# Fitting a helical minibinder to an AAA ATPase

Exposed aromatic rings are awkward things to bind: a partner must shield them from water while satisfying the polar backbone and charged side chains nearby. That was the problem at this site, a mostly β-strand surface on an AAA ATPase from the Terrabacteria group, possibly a single domain of the protein. All structures and binding outcomes described here came from computational prediction, not experiment.

Target sequence: MIISEVSQGQKAPYSVSGTVLTVGTVAIDLQERQQSVQNVVNVCLDNQLQTMAEGLGAWYVATIVIPPRQRQLTPTGELDEDENEIMTEIGLPLDTNRVELRLWGLPQAYNQESIPEESNEEVSE

Starting 90-residue binder: GLRMSYKEREKLREAEKLEEAIESGDNSGLAYYTKESAIIARELAKEMGLNFDFSNIPDDVSSIDPDDLDAFQGAIPSLMQFIQEVKKYQ

Co-folded model of the target and the binder:
Amino acid sequence: MIISEVSQGQKAPYSVSGTVLTVGTVAIDLQERQQSVQNVVNVCLDNQLQTMAEGLGAWYVATIVIPPRQRQLTPTGELDEDENEIMTEIGLPLDTNRVELRLWGLPQAYNQESIPEESNEEVSE
Amino acid sequence: GLRMSYKEREKLREAEKLEEAIESGDNSGLAYYTKESAIIARELAKEMGLNFDFSNIPDDVSSIDPDDLDAFQGAIPSLMQFIQEVKKYQ
Repeated sequence: MIISEVSQGQKAPYSVSGTVLTVGTVAIDLQERQQSVQNVVNVCLDNQLQTMAEGLGAWYVATIVIPPRQRQLTPTGELDEDENEIMTEIGLPLDTNRVELRLWGLPQAYNQESIPEESNEEVSE
Repeated sequence: GLRMSYKEREKLREAEKLEEAIESGDNSGLAYYTKESAIIARELAKEMGLNFDFSNIPDDVSSIDPDDLDAFQGAIPSLMQFIQEVKKYQ
């Protein structure tokens, strides 16, 4: 997955499990969302800057760029009347390494109690 | 009902460059396209008679440093919502 930062500030936590990307509390199945063209999925905060949801809102959290489905020309095993191989296109499964996750800075007023903290929290006792 | 003129459609097309910048990840131009979209959005709303809430979009964008994304960041979702609203009249 290609990770980039759009603006300054703290970023939402994220994780990937198989083809599912979770940003804060929002889970997106990237393979299910992949199309024949690029598909851009946004995660935003609501008007109270408290709850993350997919779609346009009051503050960008993440912009997820899902690339078009790759296709591969594959021989059918048959020949046309000119002795050329007859070819067909096969859609390939999502390569999550080609998905881009663009992280926006969270507003300072954002309350993070409802999402997982970053992994750098120390346990000292 | 309300319909977009050819010139209003051309203005919408110019404002949509902000959407294209976000989708392509053109962060270096993001402040510039936000500034241009803010100007165009106010013109379109006036010409079309739309009642849109511009409270999150700076009034005088010409004085804002085009490299200062933090000054524009709160405006971007509002401008994207405006673009989607205007597209309903295409």

The binder's third helix lay across target Leu56 through Tyr60 and Trp104, while its first helix reached target Arg102. A script chose the mutations, all in the binder, and each variant was compared with the template, the best design up to that point.

## Serine 24 to alanine, glutamine 73 to asparagine, glutamine 81 to serine

Ser24's backbone hydrogen-bonded to target Arg102. Gln73 bonded to target Ser7 and the Gly105 backbone and packed on Trp59 and Trp104, while Gln81 bonded to the target's Gly57 backbone. The mutations left predicted affinity about equal, and the template stayed. The old bonds disappeared, but Asn73 found the target's Tyr60 backbone and binder Asp70 found target Ser7, perhaps compensating.

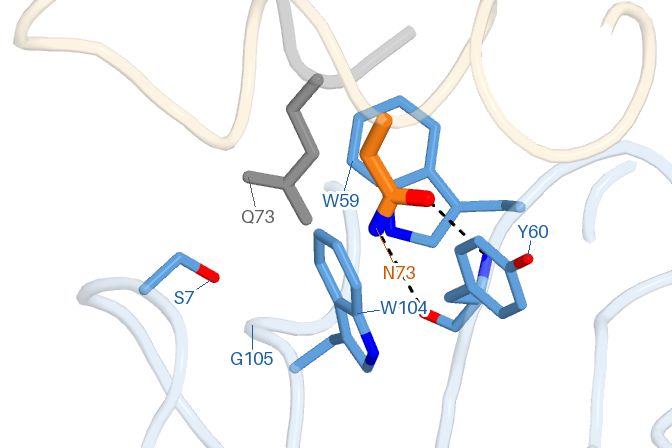
Glutamine 73 to asparagine near target Ser7, Trp59, Tyr60, Trp104 and Gly105, with the old side chain gray, the new orange and target residues blue. Each close-up shows one of several predicted models, with close polar atoms joined by dashes; the text goes by what most predictions agree on, which may be fewer bonds.

## Serine 63 to glycine, aspartate 68 to asparagine

Neither loop residue touched the target steadily. In silico, affinity improved, and this variant became the template. Both positions remained out of contact, though binder Asn27 gained a hydrogen bond to the target's Glu5 backbone. The benefit was presumably indirect, through loop shape or charge.

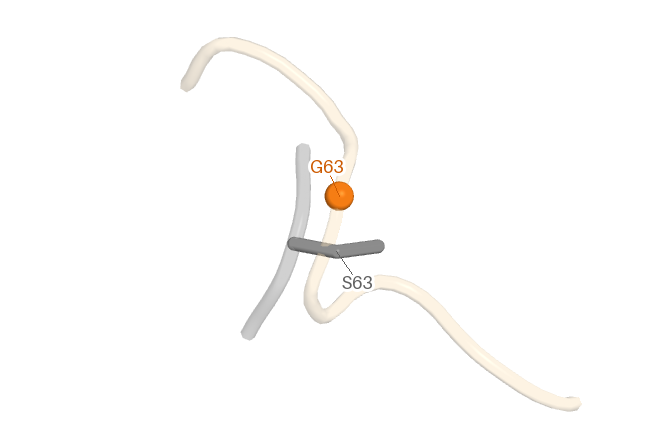
Serine 63 to glycine, with no target residue close enough to draw.

## Isoleucine 22 to leucine, glutamate 23 to glutamine

Ile22 packed on target Tyr60 and Trp104, its backbone bonding to Arg102, and Glu23 rested on target Val40. The pair reduced predicted binding and was dropped. Leu22 and binder Met80 both lost target Tyr60, and Gln23 left Val40. Isoleucine's branching may have suited the rings better, although either mutation could have been responsible.

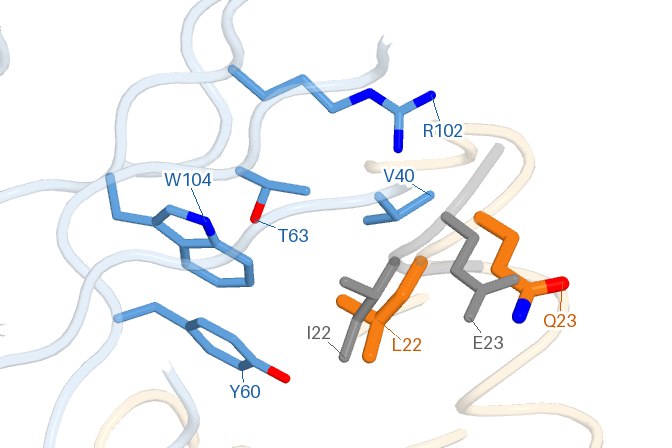
Isoleucine 22 to leucine and glutamate 23 to glutamine near target Val40, Tyr60, Arg102 and Trp104.

## Glutamate 23 to methionine, leucine 69 to tyrosine

Glu23 lay against target Val40, and Leu69 against target Val6. The computed outcome was a steep decline, with no reliable binding pose. Tyrosine may have been too bulky, or the glutamate's charge may have mattered near target Arg102.

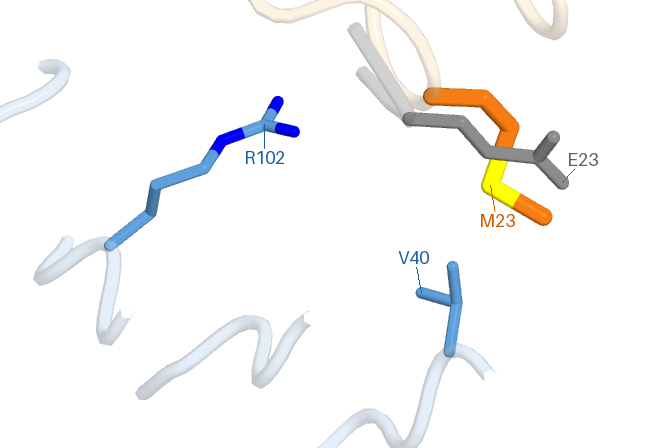
Glutamate 23 to methionine near target Val40 and Arg102.

## Leucine 69 to aspartate

Leu69 made a hydrophobic contact with target Val6. Replacing it alone made the binder far less potent in prediction, leaving no credible complex. A carboxylate is costly to remove from water, and this spot probably needed a nonpolar side chain.

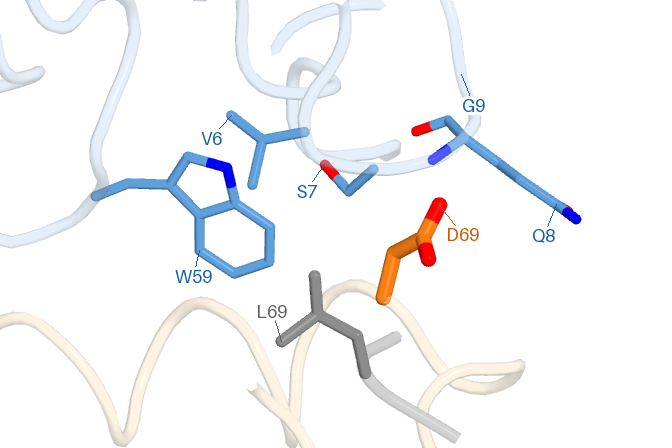
Leucine 69 to aspartate, overlaid on the template's pose near target Val6, Ser7, Gln8 and Trp59.

## Glutamate 8 to glutamine, serine 24 to alanine, methionine 80 to alanine

Glu8 had no lasting target contact, Ser24 now only grazed target Arg102, and Met80 covered target Leu56 and Tyr60. Modelled affinity declined, so the template stood. Ala24's backbone bonded to target Arg102, but Ala80 reached only Leu56, and binder Asn27 lost target Glu5 and Val6. Those losses may have outweighed the gain.

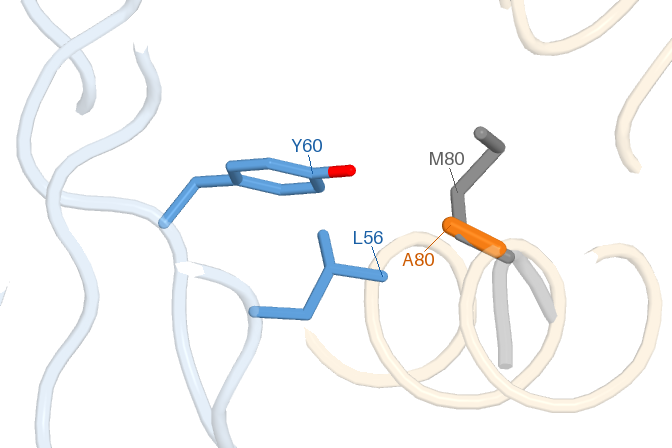
Methionine 80 to alanine near target Leu56 and Tyr60.

## Serine 24 to alanine, proline 77 to alanine, methionine 80 to alanine

Ser24 and Met80 sat as just described, and Pro77 packed on target Ala58, Trp59 and Tyr60. These mutations improved predicted binding and were carried forward together. Ala77 and Ala80 kept their predecessors' contacts, Ala24's backbone bonded to target Arg102, and binder Gln73 gained a bond to the target's Tyr60 backbone.

Proline lacks the amide hydrogen that a helix needs, so removing it may have let the third helix settle closer. The preceding variant shared the other alanines but also altered Glu8, so the comparison did not isolate position 77.

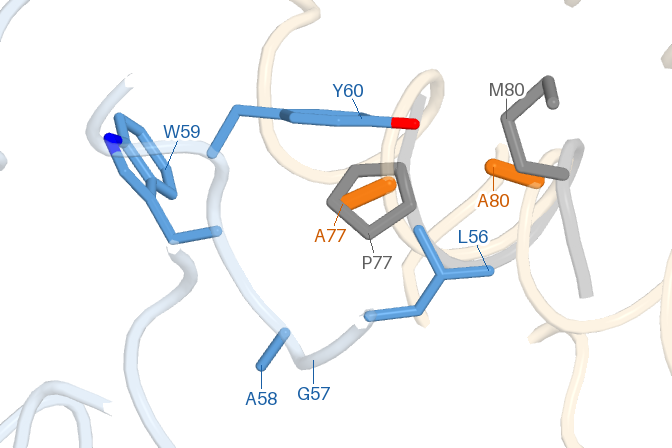
Proline 77 and methionine 80 to alanine beside target Leu56 through Tyr60.

## Isoleucine 22 to methionine, alanine 24 to glutamate, alanine 77 to isoleucine

Ile22 touched target Tyr60 and Trp104, Ala24 bonded to target Arg102, and Ala77 faced target Ala58 through Tyr60. The result was a large drop in predicted binding, without a dependable pose. Crowding at position 77 was one plausible cause.

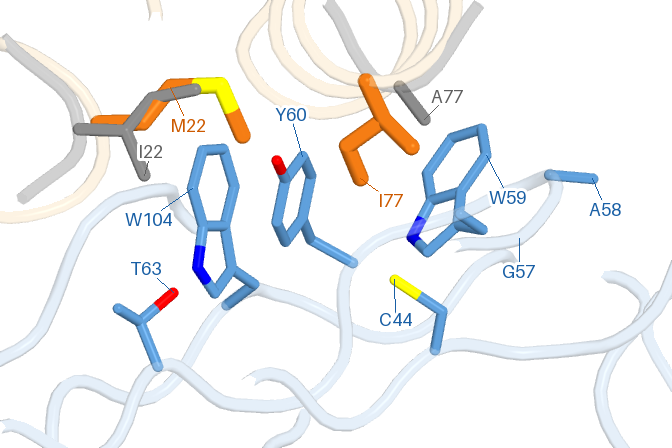
Alanine 77 to isoleucine and isoleucine 22 to methionine, overlaid on the template's pose near target Ala58, Trp59, Tyr60 and Trp104.

## Glycine 74 to arginine

Gly74 only brushed target Ala58 and Trp59. Arginine made the binder more potent in prediction and entered the template. It packed on target Trp59, as binder Leu69 and Asp70 now did, although Gln73 lost its bonds to target Ser7 and Gly105. Arginine's long chain and flat, charged tip suit an indole ring, and it also favors a helix more than glycine does.

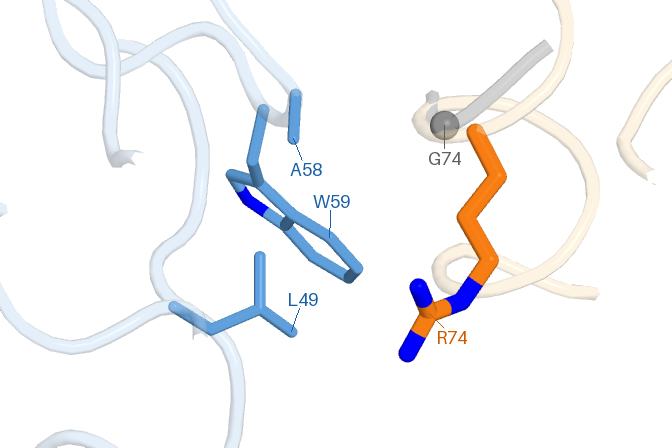
Glycine 74 to arginine near target Leu49, Ala58 and Trp59.

## Glutamate 43 to glutamine

Glu43, in the second helix, made no steady target contact. In silico, affinity was on par with the template, which was retained. Gln43 made none either, so this charge apparently mattered little.

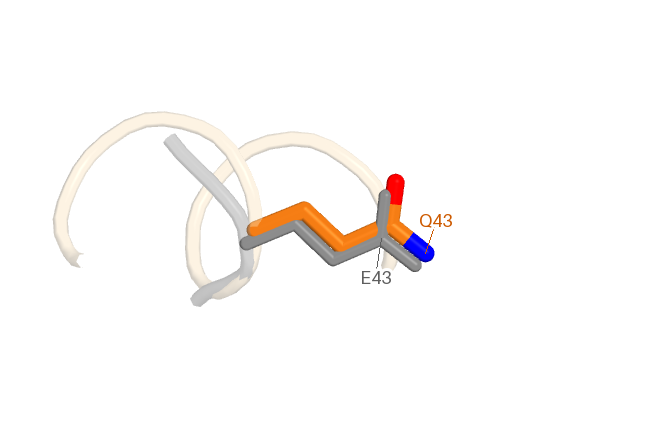
Glutamate 43 to glutamine, with no target residue within drawing range.

## Isoleucine 76 to arginine

Ile76 packed on target Tyr60 and Trp104. The mutation sharply reduced predicted binding and was discarded. Arg76 kept only Tyr60, binder Ile22 lost both rings, and Asn27 lost its bond to target Glu5. Arginine had suited position 74, but here it probably pushed a charge into a hydrophobic cluster.

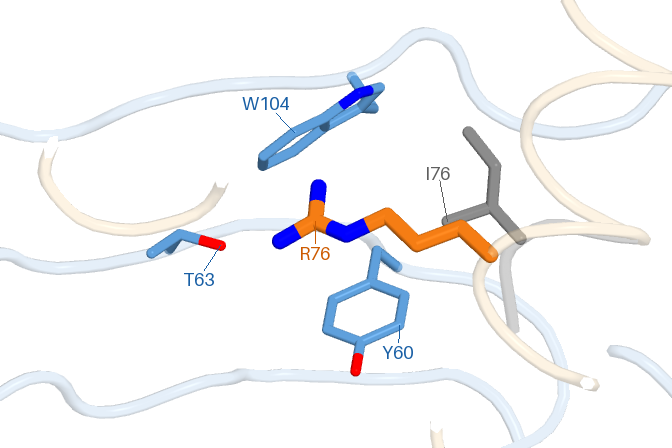
Isoleucine 76 to arginine near target Tyr60, Thr63 and Trp104.

## Serine 78 to threonine

Ser78 lay in the third helix without steady target contact. The computed outcome was essentially no change, and serine stayed. Thr78 likewise stayed clear, and binder Gln73 regained its bond to the target's Gly105 backbone without evident benefit.

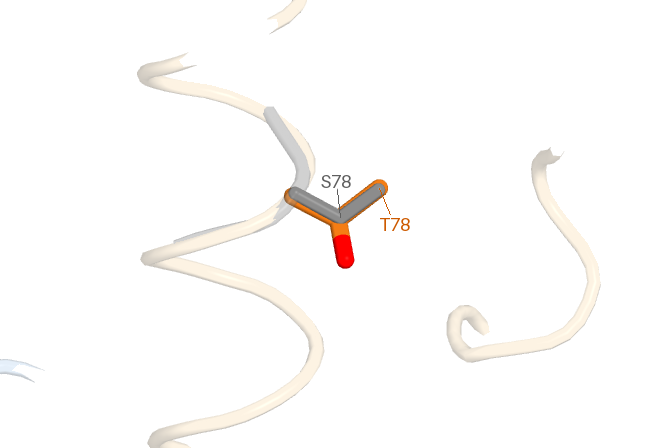
Serine 78 to threonine, with no target residue near enough to show.

## Isoleucine 22 to proline, glutamate 23 to tyrosine, alanine 80 to threonine

Ile22 packed on target Tyr60 and Trp104, Glu23 on target Val40, and both backbones bonded to target Arg102. Ala80 touched target Leu56 and Tyr60. The mutations left the binder much less potent in prediction, with no trustworthy pose. Proline could have distorted the backbone facing target Arg102, though its effect was not separated from the others.

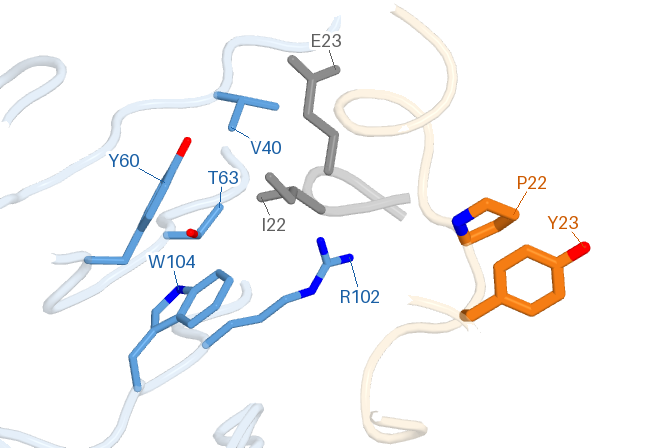
Isoleucine 22 to proline and glutamate 23 to tyrosine, overlaid on the template's pose near target Val40, Tyr60, Arg102 and Trp104.

## Glutamate 23 to aspartate, asparagine 27 to histidine, isoleucine 76 to tyrosine

Glu23 touched target Val40 and Arg102, Asn27 target Glu5 and Val6, and Ile76 target Tyr60 and Trp104. Modelled affinity fell far below the template's. Asp23's backbone bonded to target Gln38 instead, and His27 lost the Glu5 bond. Tyr76 still met both target rings, but binder Ile22 lost them and Ala24 lost its bond to target Arg102. The larger side chains may have displaced the first helix.

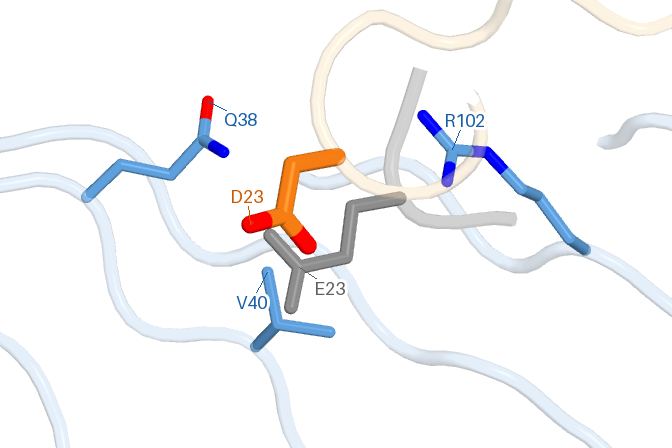
Glutamate 23 to aspartate near target Gln38, Val40 and Arg102.

## Leucine 69 to serine, aspartate 70 to tryptophan, alanine 77 to lysine

Leu69 and Asp70 packed on target Trp59, with Leu69 also touching Gly105, and Ala77 lay on target Ala58 and Tyr60. Together the mutations greatly reduced predicted binding, and no convincing pose emerged. Lost hydrophobic contact at 69 or added bulk at 70 or 77 could each have contributed.

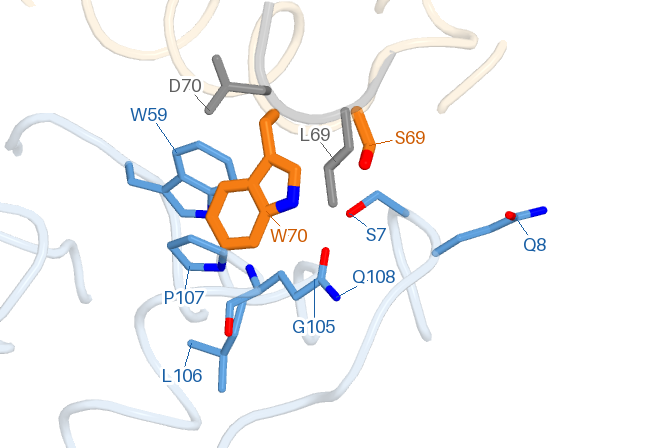
Leucine 69 to serine and aspartate 70 to tryptophan, overlaid on the template's pose near target Ser7, Gln8, Trp59 and Gly105.

## Arginine 74 to glycine, valine 86 to alanine

Arg74 lay on target Trp59, while Val86 had no steady target contact. The predicted outcome was a decline, and the template stood. Gly74 hardly reached target Trp59, and binder Leu69 lost it, although Gln73 recovered its bonds to target Ser7 and Gly105. Allowing for the accompanying mutation, this again suggested that covering the ring was worth more than those bonds.

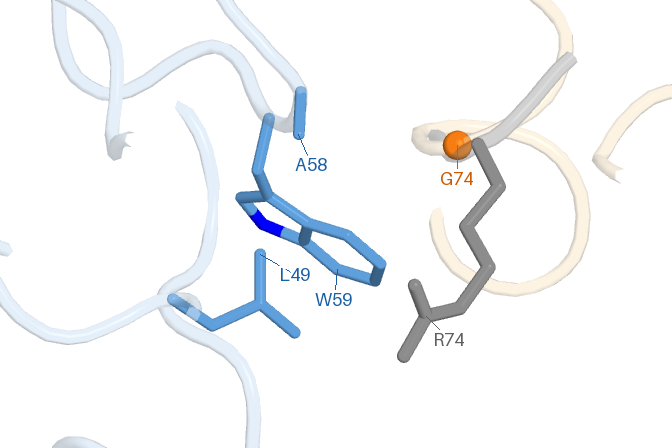
Arginine 74 to glycine near target Leu49, Ala58 and Trp59.

## Leucine 30 to arginine, arginine 74 to methionine, alanine 77 to isoleucine

Leu30 packed on target Trp104, Arg74 on target Trp59, and Ala77 on target Ala58 and Tyr60. The binder became far less potent in prediction and had no well-defined pose. Every variant with isoleucine or lysine at 77 had fared this way, suggesting limited room, but each carried other mutations, here including a charge beside target Trp104.

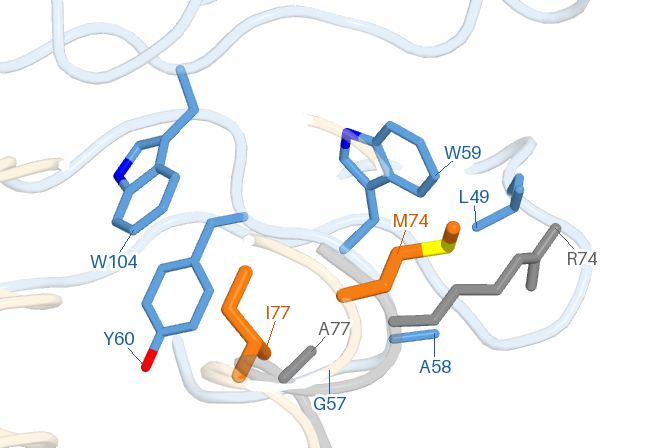
Alanine 77 to isoleucine and arginine 74 to methionine, overlaid on the template's pose near target Leu49, Ala58, Trp59 and Tyr60.

## Alanine 24 to serine

Ala24's backbone hydrogen-bonded to target Arg102. In silico, affinity matched the template's, and alanine stayed. Ser24 made the same bond, as expected for a backbone contact that either small residue could supply.

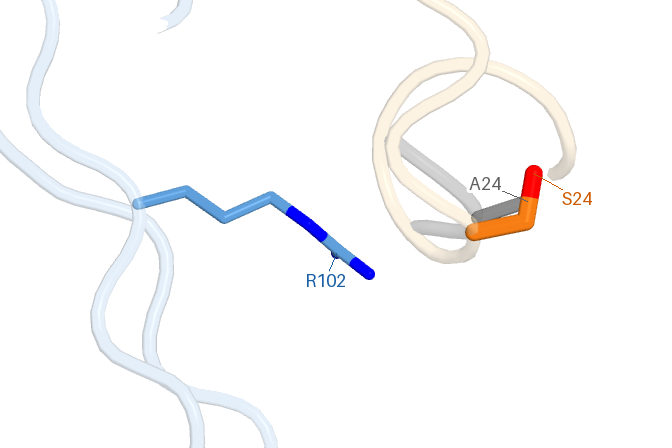
Alanine 24 to serine beside target Arg102.

## The final design

The best design carried Ala24, Gly63, Asn68, Arg74, Ala77 and Ala80. It was predicted to bind far better than the starting design, with a confidently modelled interface.

Final sequence: GLRMSYKEREKLREAEKLEEAIEAGDNSGLAYYTKESAIIARELAKEMGLNFDFSNIPDDVSGIDPDNLDAFQRAIASLAQFIQEVKKYQ

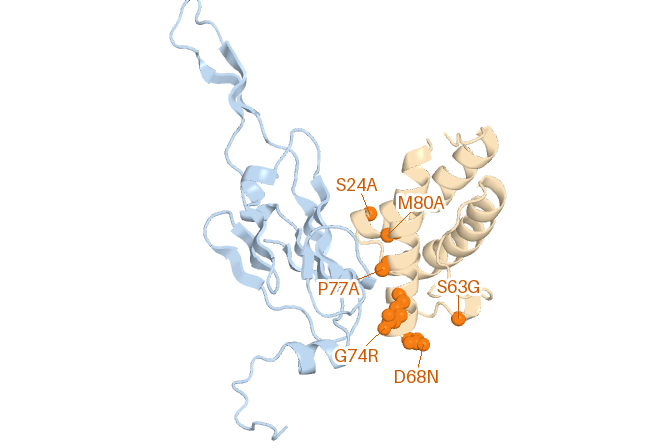
The final complex, with the target pale blue, the binder pale orange and side chains that differ from the start as orange spheres.

## What this target wants

The predictions favored close coverage of the target's aromatic rings. Target Tyr60 and Trp104 took branched hydrophobic side chains, with binder Ile22 and Ile76 on both and Leu30 on Trp104. Target Trp59 was best served by arginine at binder position 74, alongside Leu69, Asp70 and Gln73. Alanines at binder positions 77 and 80 fitted against target Ala58, Leu56 and Tyr60.

Around this core, the favored design bonded to target Arg102 through the backbone of binder residues 22 to 24, with alanine or serine serving at 24. Binder Asn27, Gln73 and Gln81 bonded to the target backbone at Glu5, Tyr60 and Gly57, respectively.

The clearest things to avoid, in the predictions, were aspartate at binder position 69 and arginine at 76. Bulk at 77 and replacement of Ile22 or Glu23 also looked unfavorable, though only in combination with other mutations.